A nanobody against a cupin domain from Rivihabitans pingtungensis

The chemical problem at this site was one of mixed character. Its strands and loops presented valines, leucines and prolines, which favor nonpolar company, right beside a glutamate, an arginine, a histidine and exposed backbone, which need water or a polar partner. A binder had to cover the first kind without stranding the second. Our target was a cupin domain-containing protein from Rivihabitans pingtungensis, and our binder a nanobody of 120 residues. Every structure and binding effect here was computed, and none was measured.

The target sequence: MLESVRFAGQCVELWHWQLAPGVTYEAEPDPPGSQEMLYIISGELVLTLDGLLRPLVTGTSIAFASDQPYRFHNPGPFMLRFSKNVLLAAE

The starting nanobody: QVQLQESGGGLVQPGGSLRLSCAASGSTSSIKFRGWYRQDPGKGRELVALINRYDSPSYAGSVKGRFTISRDNAKNTVYLEMSSLKPEDTAVYYCNARTQKGGGRAENFWGQGTQVTVSS

Predicted starting complex, target first:
């Protein structure tokens, strides 16, 4: 985690993520109502949202509900780098 | 510019198999992903199988273990081997090529679609 702030009772986090070639990250769901935003800095990411595939190339972005099962997969032979914002729902 | 041509669709009984082909022509060196989407009437397209230029495949949960995507670089062709077909696999299947454009955008190229019907 690079930075975090509180806004309107929510915690907003900024991350820089790296995944080695062939690695899959299996995420547990965030709290209900949480969201994530990704921006692909270099490489390609295959995002799986509850069994549905979303391929992302360098320079593209996505916002998704992170209160469901999801996975990040690096299908390429190089280090995957992306930025990630996490909007954690207020309790 | 990428042009895509599908073939291999048809009518098959449940439990049967089909092989779809997608030949690519034009400017193919910028392609990052090739894939197969399917579409039911009145719904959006669902990505069912994906392959990158390093032959790493990914599958939607609904088809994993039954469908296999592969690529023949010499022919600029991707294949979708479909086995253990079910009535819910009935759809128009579209091949796709996803490229990276400058300015942080992806560009998608689509074939015309080929009908797969699974019915007794």
């Amino acid at each position: 985690m690079l930075e975090s702030v509180r806004f309107a009772g929510q915690c907003v986090e900024l991350w820089h993520w790296q995944l080695a070639p062939g690695v899959t990250y299996e995420a547990e769901p965030d709290p209900p109502g949480s969201q994530e935003m990704l921006y692909i800095i270099s490489g390609e990411l295959v995002l799986t949202l509850d069994g549905l595939l979303r391929p992302l190339v360098t320079g593209t972005s996505i916002a998704f509900a992170s209160d469901q099962p999801y996975r990040f997969h690096n299908p390429g032979p190089f280090m995957l780098r992306f930025s990630k914002n996490v909007l954690l729902a207020a309790e | 510019q990428v042009q895509l041509q599908e073939s291999g669709g048809g009518l098959v009984q449940p439990g049967g198999s089909l092989r779809l082909s997608c030949a690519a022509s034009g400017s193919t060196s910028s392609i990052k992903f090739r894939g197969w989407y399917r579409q039911d009437p009145g719904k959006g397209r669902e990505l069912v199988a994906l392959i990158n230029r390093y032959d790493s495949p990914s599958y939607a949960g609904s088809v994993k273990g039954r469908f296999t995507i592969s690529r023949d670089n010499a022919k600029n062709t991707v294949y979708l081997e479909m086995s253990s077909l079910k009535p819910e696999d009935t759809a128009v299947y579209y091949c796709n090529a996803r490229t990276q454009k400058g300015g942080g955008r992806a560009e998608n190229f689509w074939g015309q679609g080929t009908q797969v019907t699974v019915s007794s």

Residues are numbered sequentially along each chain, without an antibody numbering scheme. In the starting model, the binder's F33 in CDR1 lay across the target's E44, V46, P55, V57 and P75, with CDR2, CDR3 and some framework gathered around it. A script chose the swaps, always in the nanobody, and each round was compared with the template, meaning the best design up to then.

Round 1. We began with S58->D in CDR2 and A106->T in CDR3. The serine had rested on the target's L53, while the alanine only grazed the target's V57 and T60. Under this variant, interaction was predicted to be favored, and it became the template. D58 now reached the target's V46 and H73 as well, hydrogen-bonding to the histidine, although the binder's R98 stopped packing against the target's P55. T106 remained marginal. A carboxylate suits a histidine neighbor, so the aspartate was the likelier contributor, but the swaps were never separated.

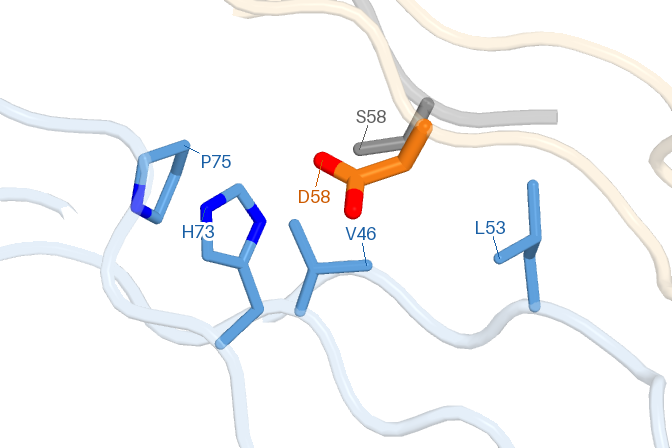
S58->D beside the target's V46, L53, H73 and P75, with the old side chain gray, the new one orange and target residues blue. In every panel, a dashed line is a polar contact in that particular model; some don't hold up in repeat predictions, and the text doesn't count them.

Round 2. Next came L50->F in CDR2 and R98->P in CDR3. The leucine had sat against the target's V46 and P55, and the arginine had hydrogen-bonded to the backbone of that same proline. Checked by computation, the pair looked like a major downgrade, and we kept the template. No reliable pose emerged. Phenylalanine may have been too bulky for the leucine's place, or proline may have distorted the base of CDR3.

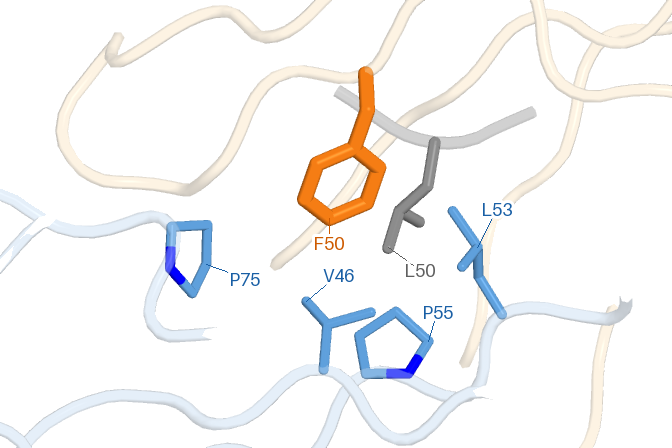
L50->F with the target's V46, L53, P55 and P75.

Round 3. Here the swaps were Y59->F in CDR2 and Q100->R in CDR3. The tyrosine had just brushed the target's L53. The glutamine had lain on the target's V57 and hydrogen-bonded to the backbone of T58. This variant was predicted to bind far more loosely and was set aside. It could not be placed with confidence. A longer, charged arginine might have missed the glutamine's backbone partner, but the loss of the tyrosine hydroxyl could also have mattered.

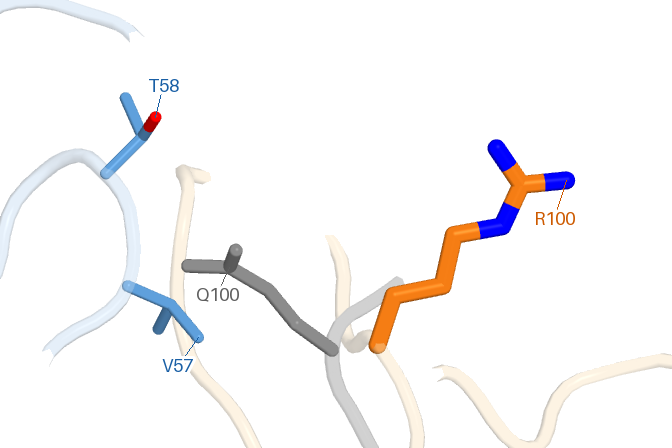
Q100->R laid onto the template's pose, near the target's V57 and T58.

Round 4. We then had F33->R in CDR1 and R98->F in CDR3. The phenylalanine had spanned the target's E44, V46, P55, V57 and P75, and the arginine had held the backbone of P55. With these swaps the modelled interaction was severely undermined, so the template stood. The model offered no trustworthy arrangement. Even with the target's E44 nearby, a charge in the middle of valines and prolines was probably costly, though the change at 98 may have shared the blame.

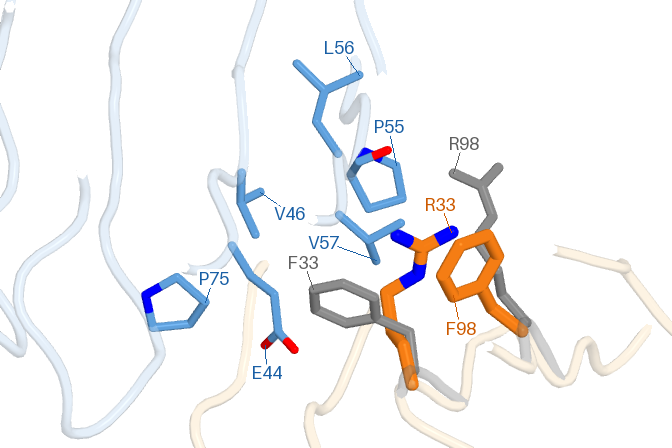
F33->R and R98->F laid onto the template's pose, among the target's E44, V46, P55, V57 and P75.

Round 5. This round paired K32->N in CDR1 with Y59->V in CDR2. In the template, the lysine had formed a salt bridge with the target's E44 and leaned on V57, while the tyrosine had skimmed L53. Affinity was estimated to be lower than the template's, and neither swap was kept. N32 hydrogen-bonded to E44 and stayed on V57, and V59 still skimmed L53. The binder's L50 picked up the target's L53, but its D58 lost both V46 and H73. Perhaps shrinking residue 59 had unsettled its neighbor.

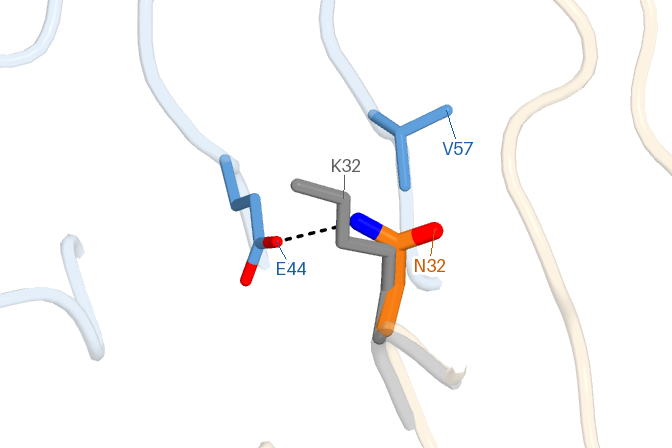
K32->N next to the target's E44 and V57.

Round 6. Now we had K32->V in CDR1 and G103->P in CDR3. The lysine had again been bridging to the target's E44 and touching V57, and the glycine had hardly met the target's T58. Under this variant, predicted binding was favored, and it became the new template. V32 gave up the salt bridge and only grazed V57. P103, however, settled against T58, and the binder's G104 gained a backbone-to-backbone hydrogen bond with that threonine. Proline may have stiffened the loop in a useful shape. Whichever swap mattered more, the salt bridge appeared dispensable.

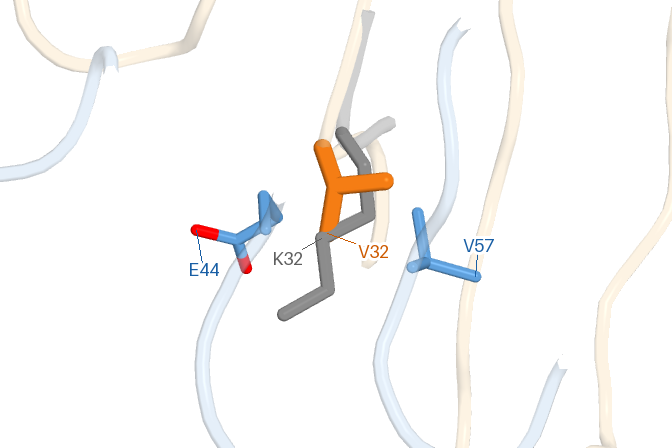
K32->V alongside the target's E44 and V57.

Round 7. Both swaps, R53->G and P57->S, fell in CDR2. The binder's arginine had made only slight contact with the target's E44, and its proline equally little with the target's H73. In the calculation this looked like a large downgrade, and we dropped it. Neither new residue held a steady contact. The binder's F33 also lost the target's V46, and its D58 lost V46 and L53. Glycine in and proline out both add flexibility, so the loop had plausibly stopped holding its neighbors in place.

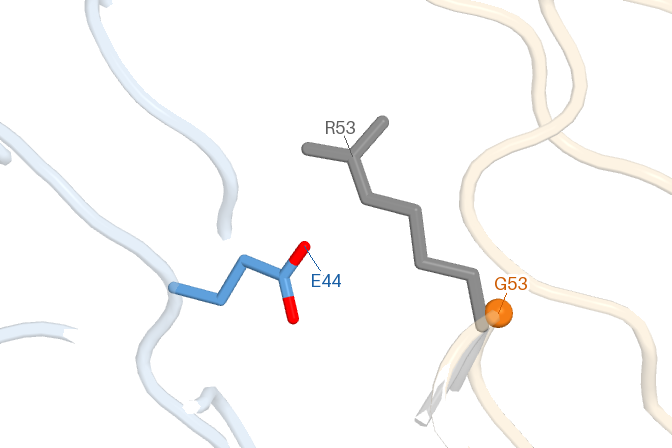
R53->G near the target's E44.

Round 8. We moved to L50->R in CDR2 and R98->G in CDR3. The leucine had covered the target's V46 and P55, while the arginine had bonded to the P55 backbone and rested on V57. The prediction was for much looser binding, leaving the template unchanged. There was no dependable pose to inspect. A charged group on that nonpolar patch was a likely liability, and glycine may also have loosened the base of CDR3.

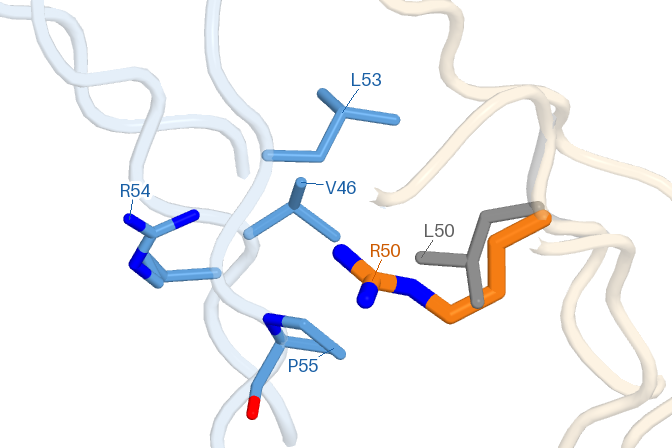
L50->R laid onto the template's pose, by the target's V46, L53, R54 and P55.

Round 9. These swaps were Y54->N in CDR2 and Q100->W in CDR3. The tyrosine had lain against the target's P77, and the glutamine had touched V57 while bonding to the T58 backbone. The computed interaction was badly undermined, and the pair was discarded. The binder found no convincing placement. Aromatic rings stack well on proline, which asparagine could hardly imitate, and tryptophan may have been too large and rigid for the glutamine's job.

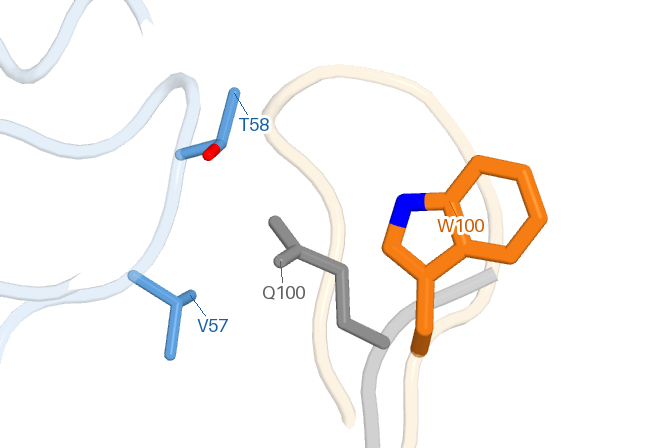
Q100->W laid onto the template's pose, against the target's V57 and T58.

Round 10. Two aromatics changed, with F33->Y in CDR1 and Y54->D in CDR2. The first had occupied the patch around the target's V46, P55, V57 and P75, reaching E44 too, and the second had covered P77. Estimated affinity fell far below that of the template, which we retained. The pose was too uncertain to read. The added hydroxyl may have lacked room or a partner, while aspartate offered the target's proline a charge instead of a ring. Either could have been enough.

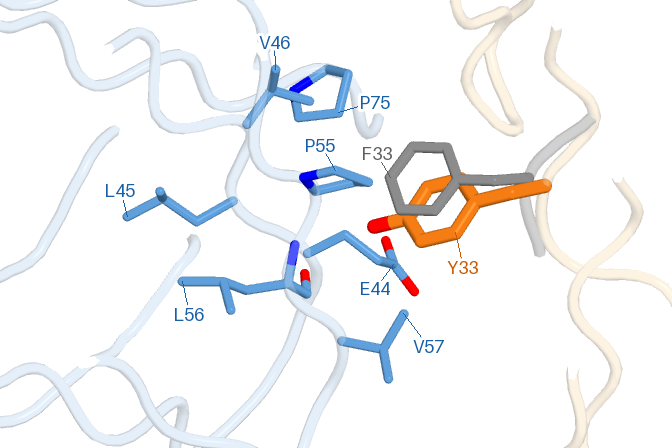
F33->Y laid onto the template's pose, amid the target's E44, V46, P55, V57 and P75.

Round 11. Within CDR2 we had L50->I and Y59->W. The leucine had contacted the target's V46 and P55, and the tyrosine had been at the fringe of L53. Under this variant, interaction was predicted to be disfavored, and we did not carry it forward. I50 kept P55 but lost V46, and W59 stayed at the fringe. The binder's D58 lost V46 and its hydrogen bond to H73. Isoleucine branches closer to the backbone, so shape may have mattered as well as greasiness, though the tryptophan could have disturbed D58.

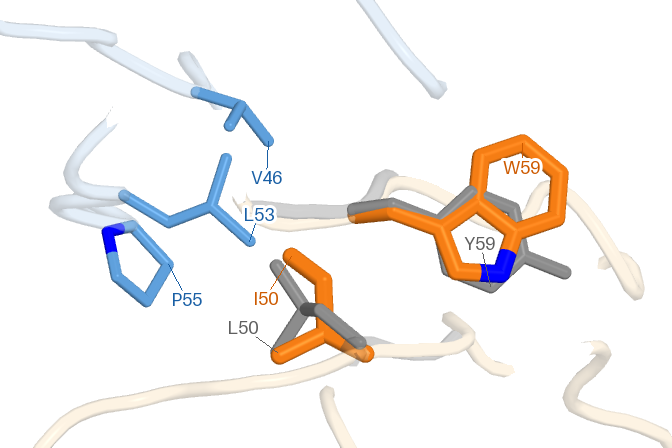
L50->I and Y59->W with the target's V46, L53 and P55.

Round 12. Also in CDR2 came N52->H and Y54->V. The asparagine had nestled against the target's P75 and hydrogen-bonded to its backbone, and the tyrosine had lain on P77. On computation, this looked like a steep downgrade, so the template stayed. No credible complex resulted. Histidine may not have reproduced the amide's geometry, and valine may have been too short, leaving this proline-rich target loop without either of those contacts.

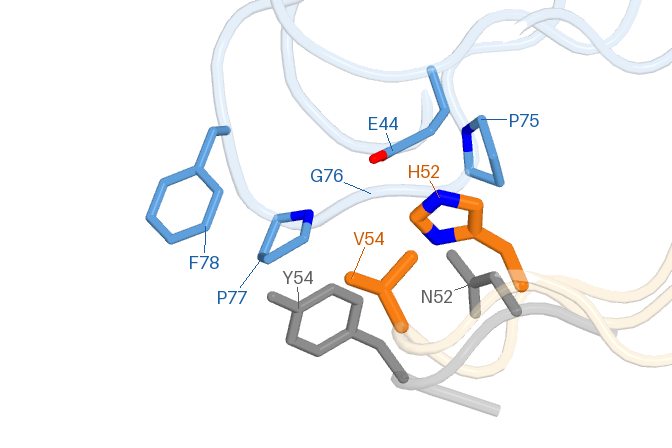
N52->H and Y54->V laid onto the template's pose, facing the target's P75, G76, P77 and F78.

Round 13. This time S56->D in CDR2 accompanied P103->I in CDR3. The serine had touched the target's P75, and the proline had sat on T58. The variant was expected to bind more loosely and was not adopted. D56 kept P75 and hydrogen-bonded to the target's H73, but the binder's D58 lost its own bond to that histidine, so one bond merely replaced another. I103 still met T58. Losing proline's rigidity was a possible cost that contacts alone would not show.

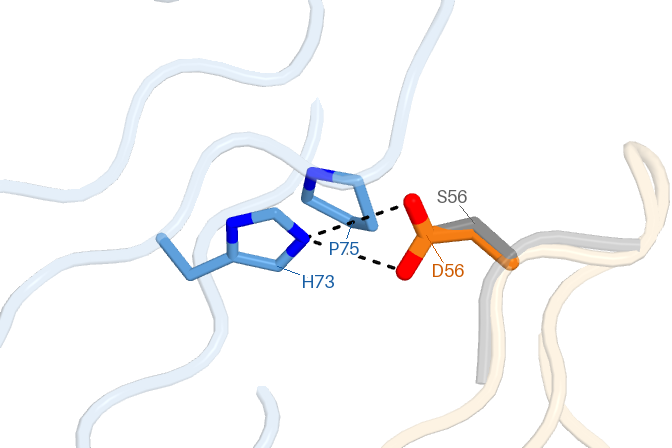
S56->D beside the target's H73 and P75.

Round 14. The swap P103->F came alone, at the CDR3 residue that had been resting on the target's T58. With it, the modelled interaction was undermined, and we kept the proline. F103 actually reached more of the target, touching Y39 and G59 along with T58. Elsewhere, the binder's V32 gained the target's E44 while its F33 lost P75. As with isoleucine, the result suggested that proline's hold on the backbone was worth more than a larger nonpolar side chain.

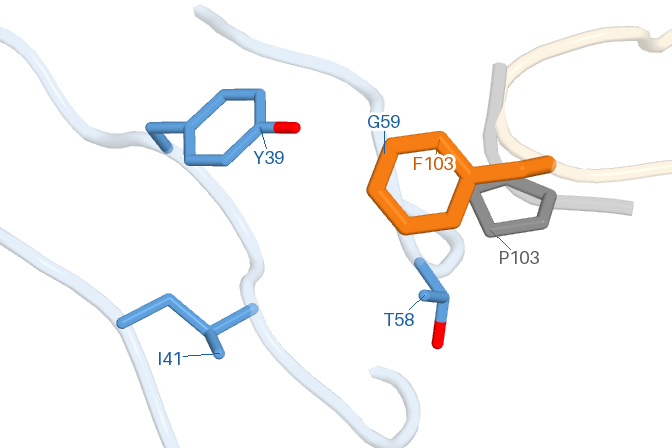
P103->F with the target's Y39, I41, T58 and G59.

Round 15. Another single swap, Y59->G, took the side chain from a CDR2 residue that had scarcely touched the target's L53. Affinity was estimated to be far lower than the template's, and the tyrosine stayed. The model could no longer settle on a pose. So faint a contact could not explain this. More likely the tyrosine supported the nanobody's own binding face, which would also fit the disturbance of D58 in the valine and tryptophan variants.

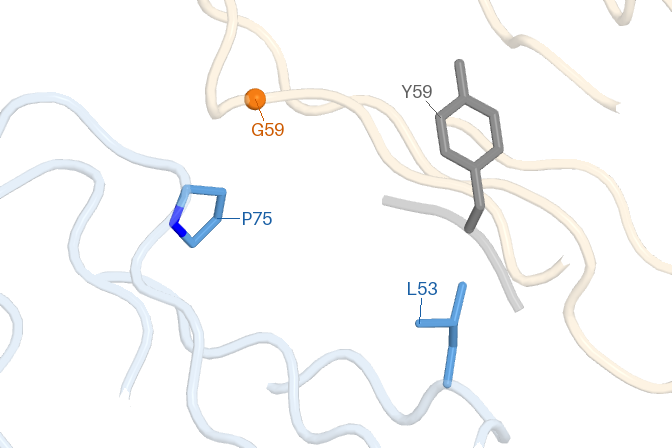
Y59->G laid onto the template's pose, near the target's L53 and P75.

Round 16. We next combined Y59->F in CDR2 with G104->D in CDR3. The tyrosine had brushed the target's L53, and the glycine had shared a backbone hydrogen bond with T58. Under this variant, predicted interaction was strongly disfavored, and the template held. F59 brushed L53 as before, but D104 had no lasting contact and the binder's P103 came off T58. The turn probably needed glycine's backbone freedom, although Y59->F had now appeared in two poor variants and could not be cleared.

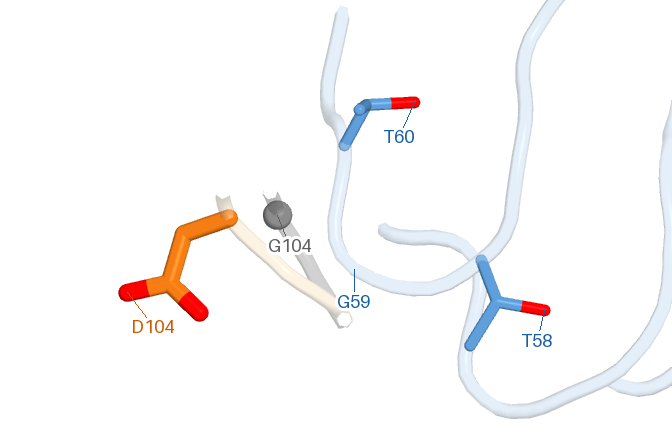
G104->D by the target's T58, G59 and T60.

Round 17. Here R98->L stood alone in CDR3. The arginine had hydrogen-bonded to the backbone of the target's P55 and lain against V57. Checked computationally, it looked like an upgrade, and it became the template. L98 only grazed V57, the binder's V32 gained the target's E44, and its D58 lost the hydrogen bond to H73. These contacts did not explain the gain. Leucine may have spared the cost of partly burying a charge. Proline, phenylalanine and glycine had also removed that charge, but they differ in shape and each came with another swap.

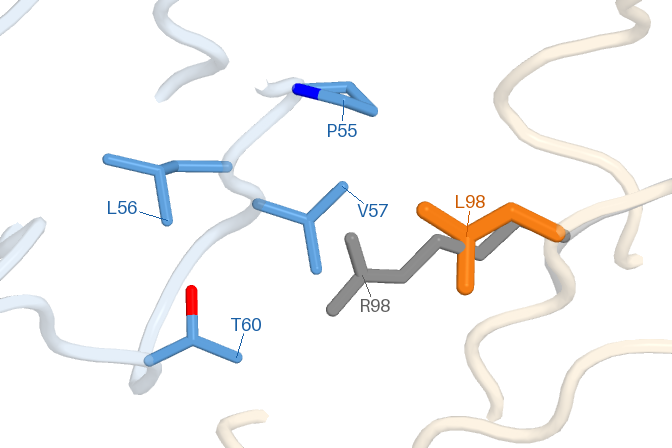
R98->L near the target's P55, L56, V57 and T60.

Round 18. The swap V32->Y changed a CDR1 residue that by now lay against the target's E44 and V57. The variant was predicted to bind much more loosely, so valine remained. Y32 touched the same residues, and the binder's R53 even gained a salt bridge to E44. The contacts therefore gave no reason for the drop. One possibility was that the ring's bulk strained the fit next to the binder's F33.

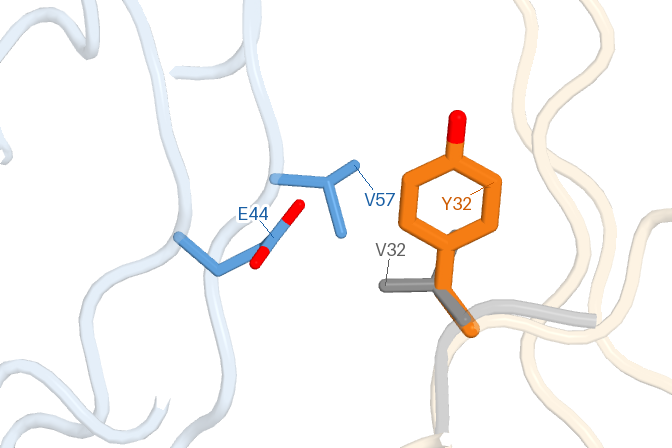
V32->Y against the target's E44 and V57.

Round 19. The swap S56->D returned by itself, at the CDR2 serine touching the target's P75. The computed interaction was essentially undisturbed, and the template was kept. D56 held P75 and both touched and hydrogen-bonded to H73. The new bond may only have repaid the cost of pulling water off a carboxylate. This also pointed toward P103->I as the trouble in round 13, though the template had since changed.

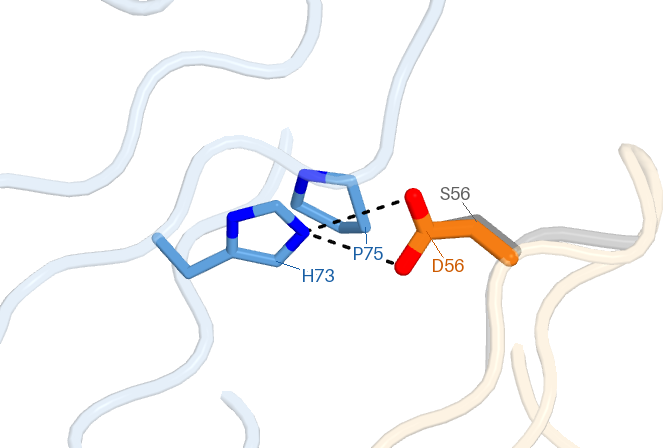
S56->D with the target's H73 and P75.

The best design overall was that of round 17, carrying K32->V, S58->D, R98->L, G103->P and A106->T. It was predicted to bind far better than the start, with a confidently modelled interface. In that final model, the binder's D58 lay on the target's V46 and L53 and formed a salt bridge with R71.

The final nanobody: QVQLQESGGGLVQPGGSLRLSCAASGSTSSIVFRGWYRQDPGKGRELVALINRYDSPDYAGSVKGRFTISRDNAKNTVYLEMSSLKPEDTAVYYCNALTQKGPGRTENFWGQGTQVTVSS

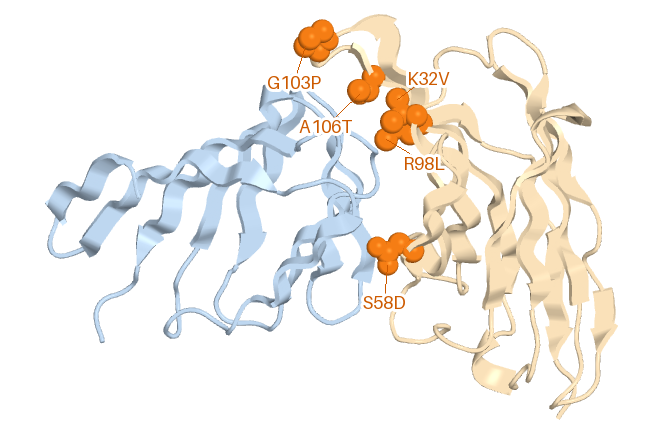
The whole final complex, with the target pale blue, the binder pale orange and the side chains that differ from the start as orange spheres.

So what did this target want? The predictions favored a nonpolar core, with the binder's F33, L47 and L50 covering the target's V46, L53, P55, V57 and P75. Around it, they favored the binder's N52 bonded to the target's P75 backbone, its Y54 ring on P77, and its D58 near H73 and R71. At the target's T58, they favored the binder's Q100, a rigid P103 and a glycine at 104. Much of this rested on paired swaps, so the individual requirements remained inferences.

Single swaps spoke more clearly, favoring leucine over arginine at binder position 98, valine over tyrosine at 32, proline over phenylalanine at 103, and tyrosine over glycine at 59. Aspartate at 56 made little difference. The predictions argued against charge or extra bulk in the core, and against loosening CDR2, even at residues that hardly met the target. An extra contact, hydrogen bond or salt bridge was not enough on its own to improve predicted binding.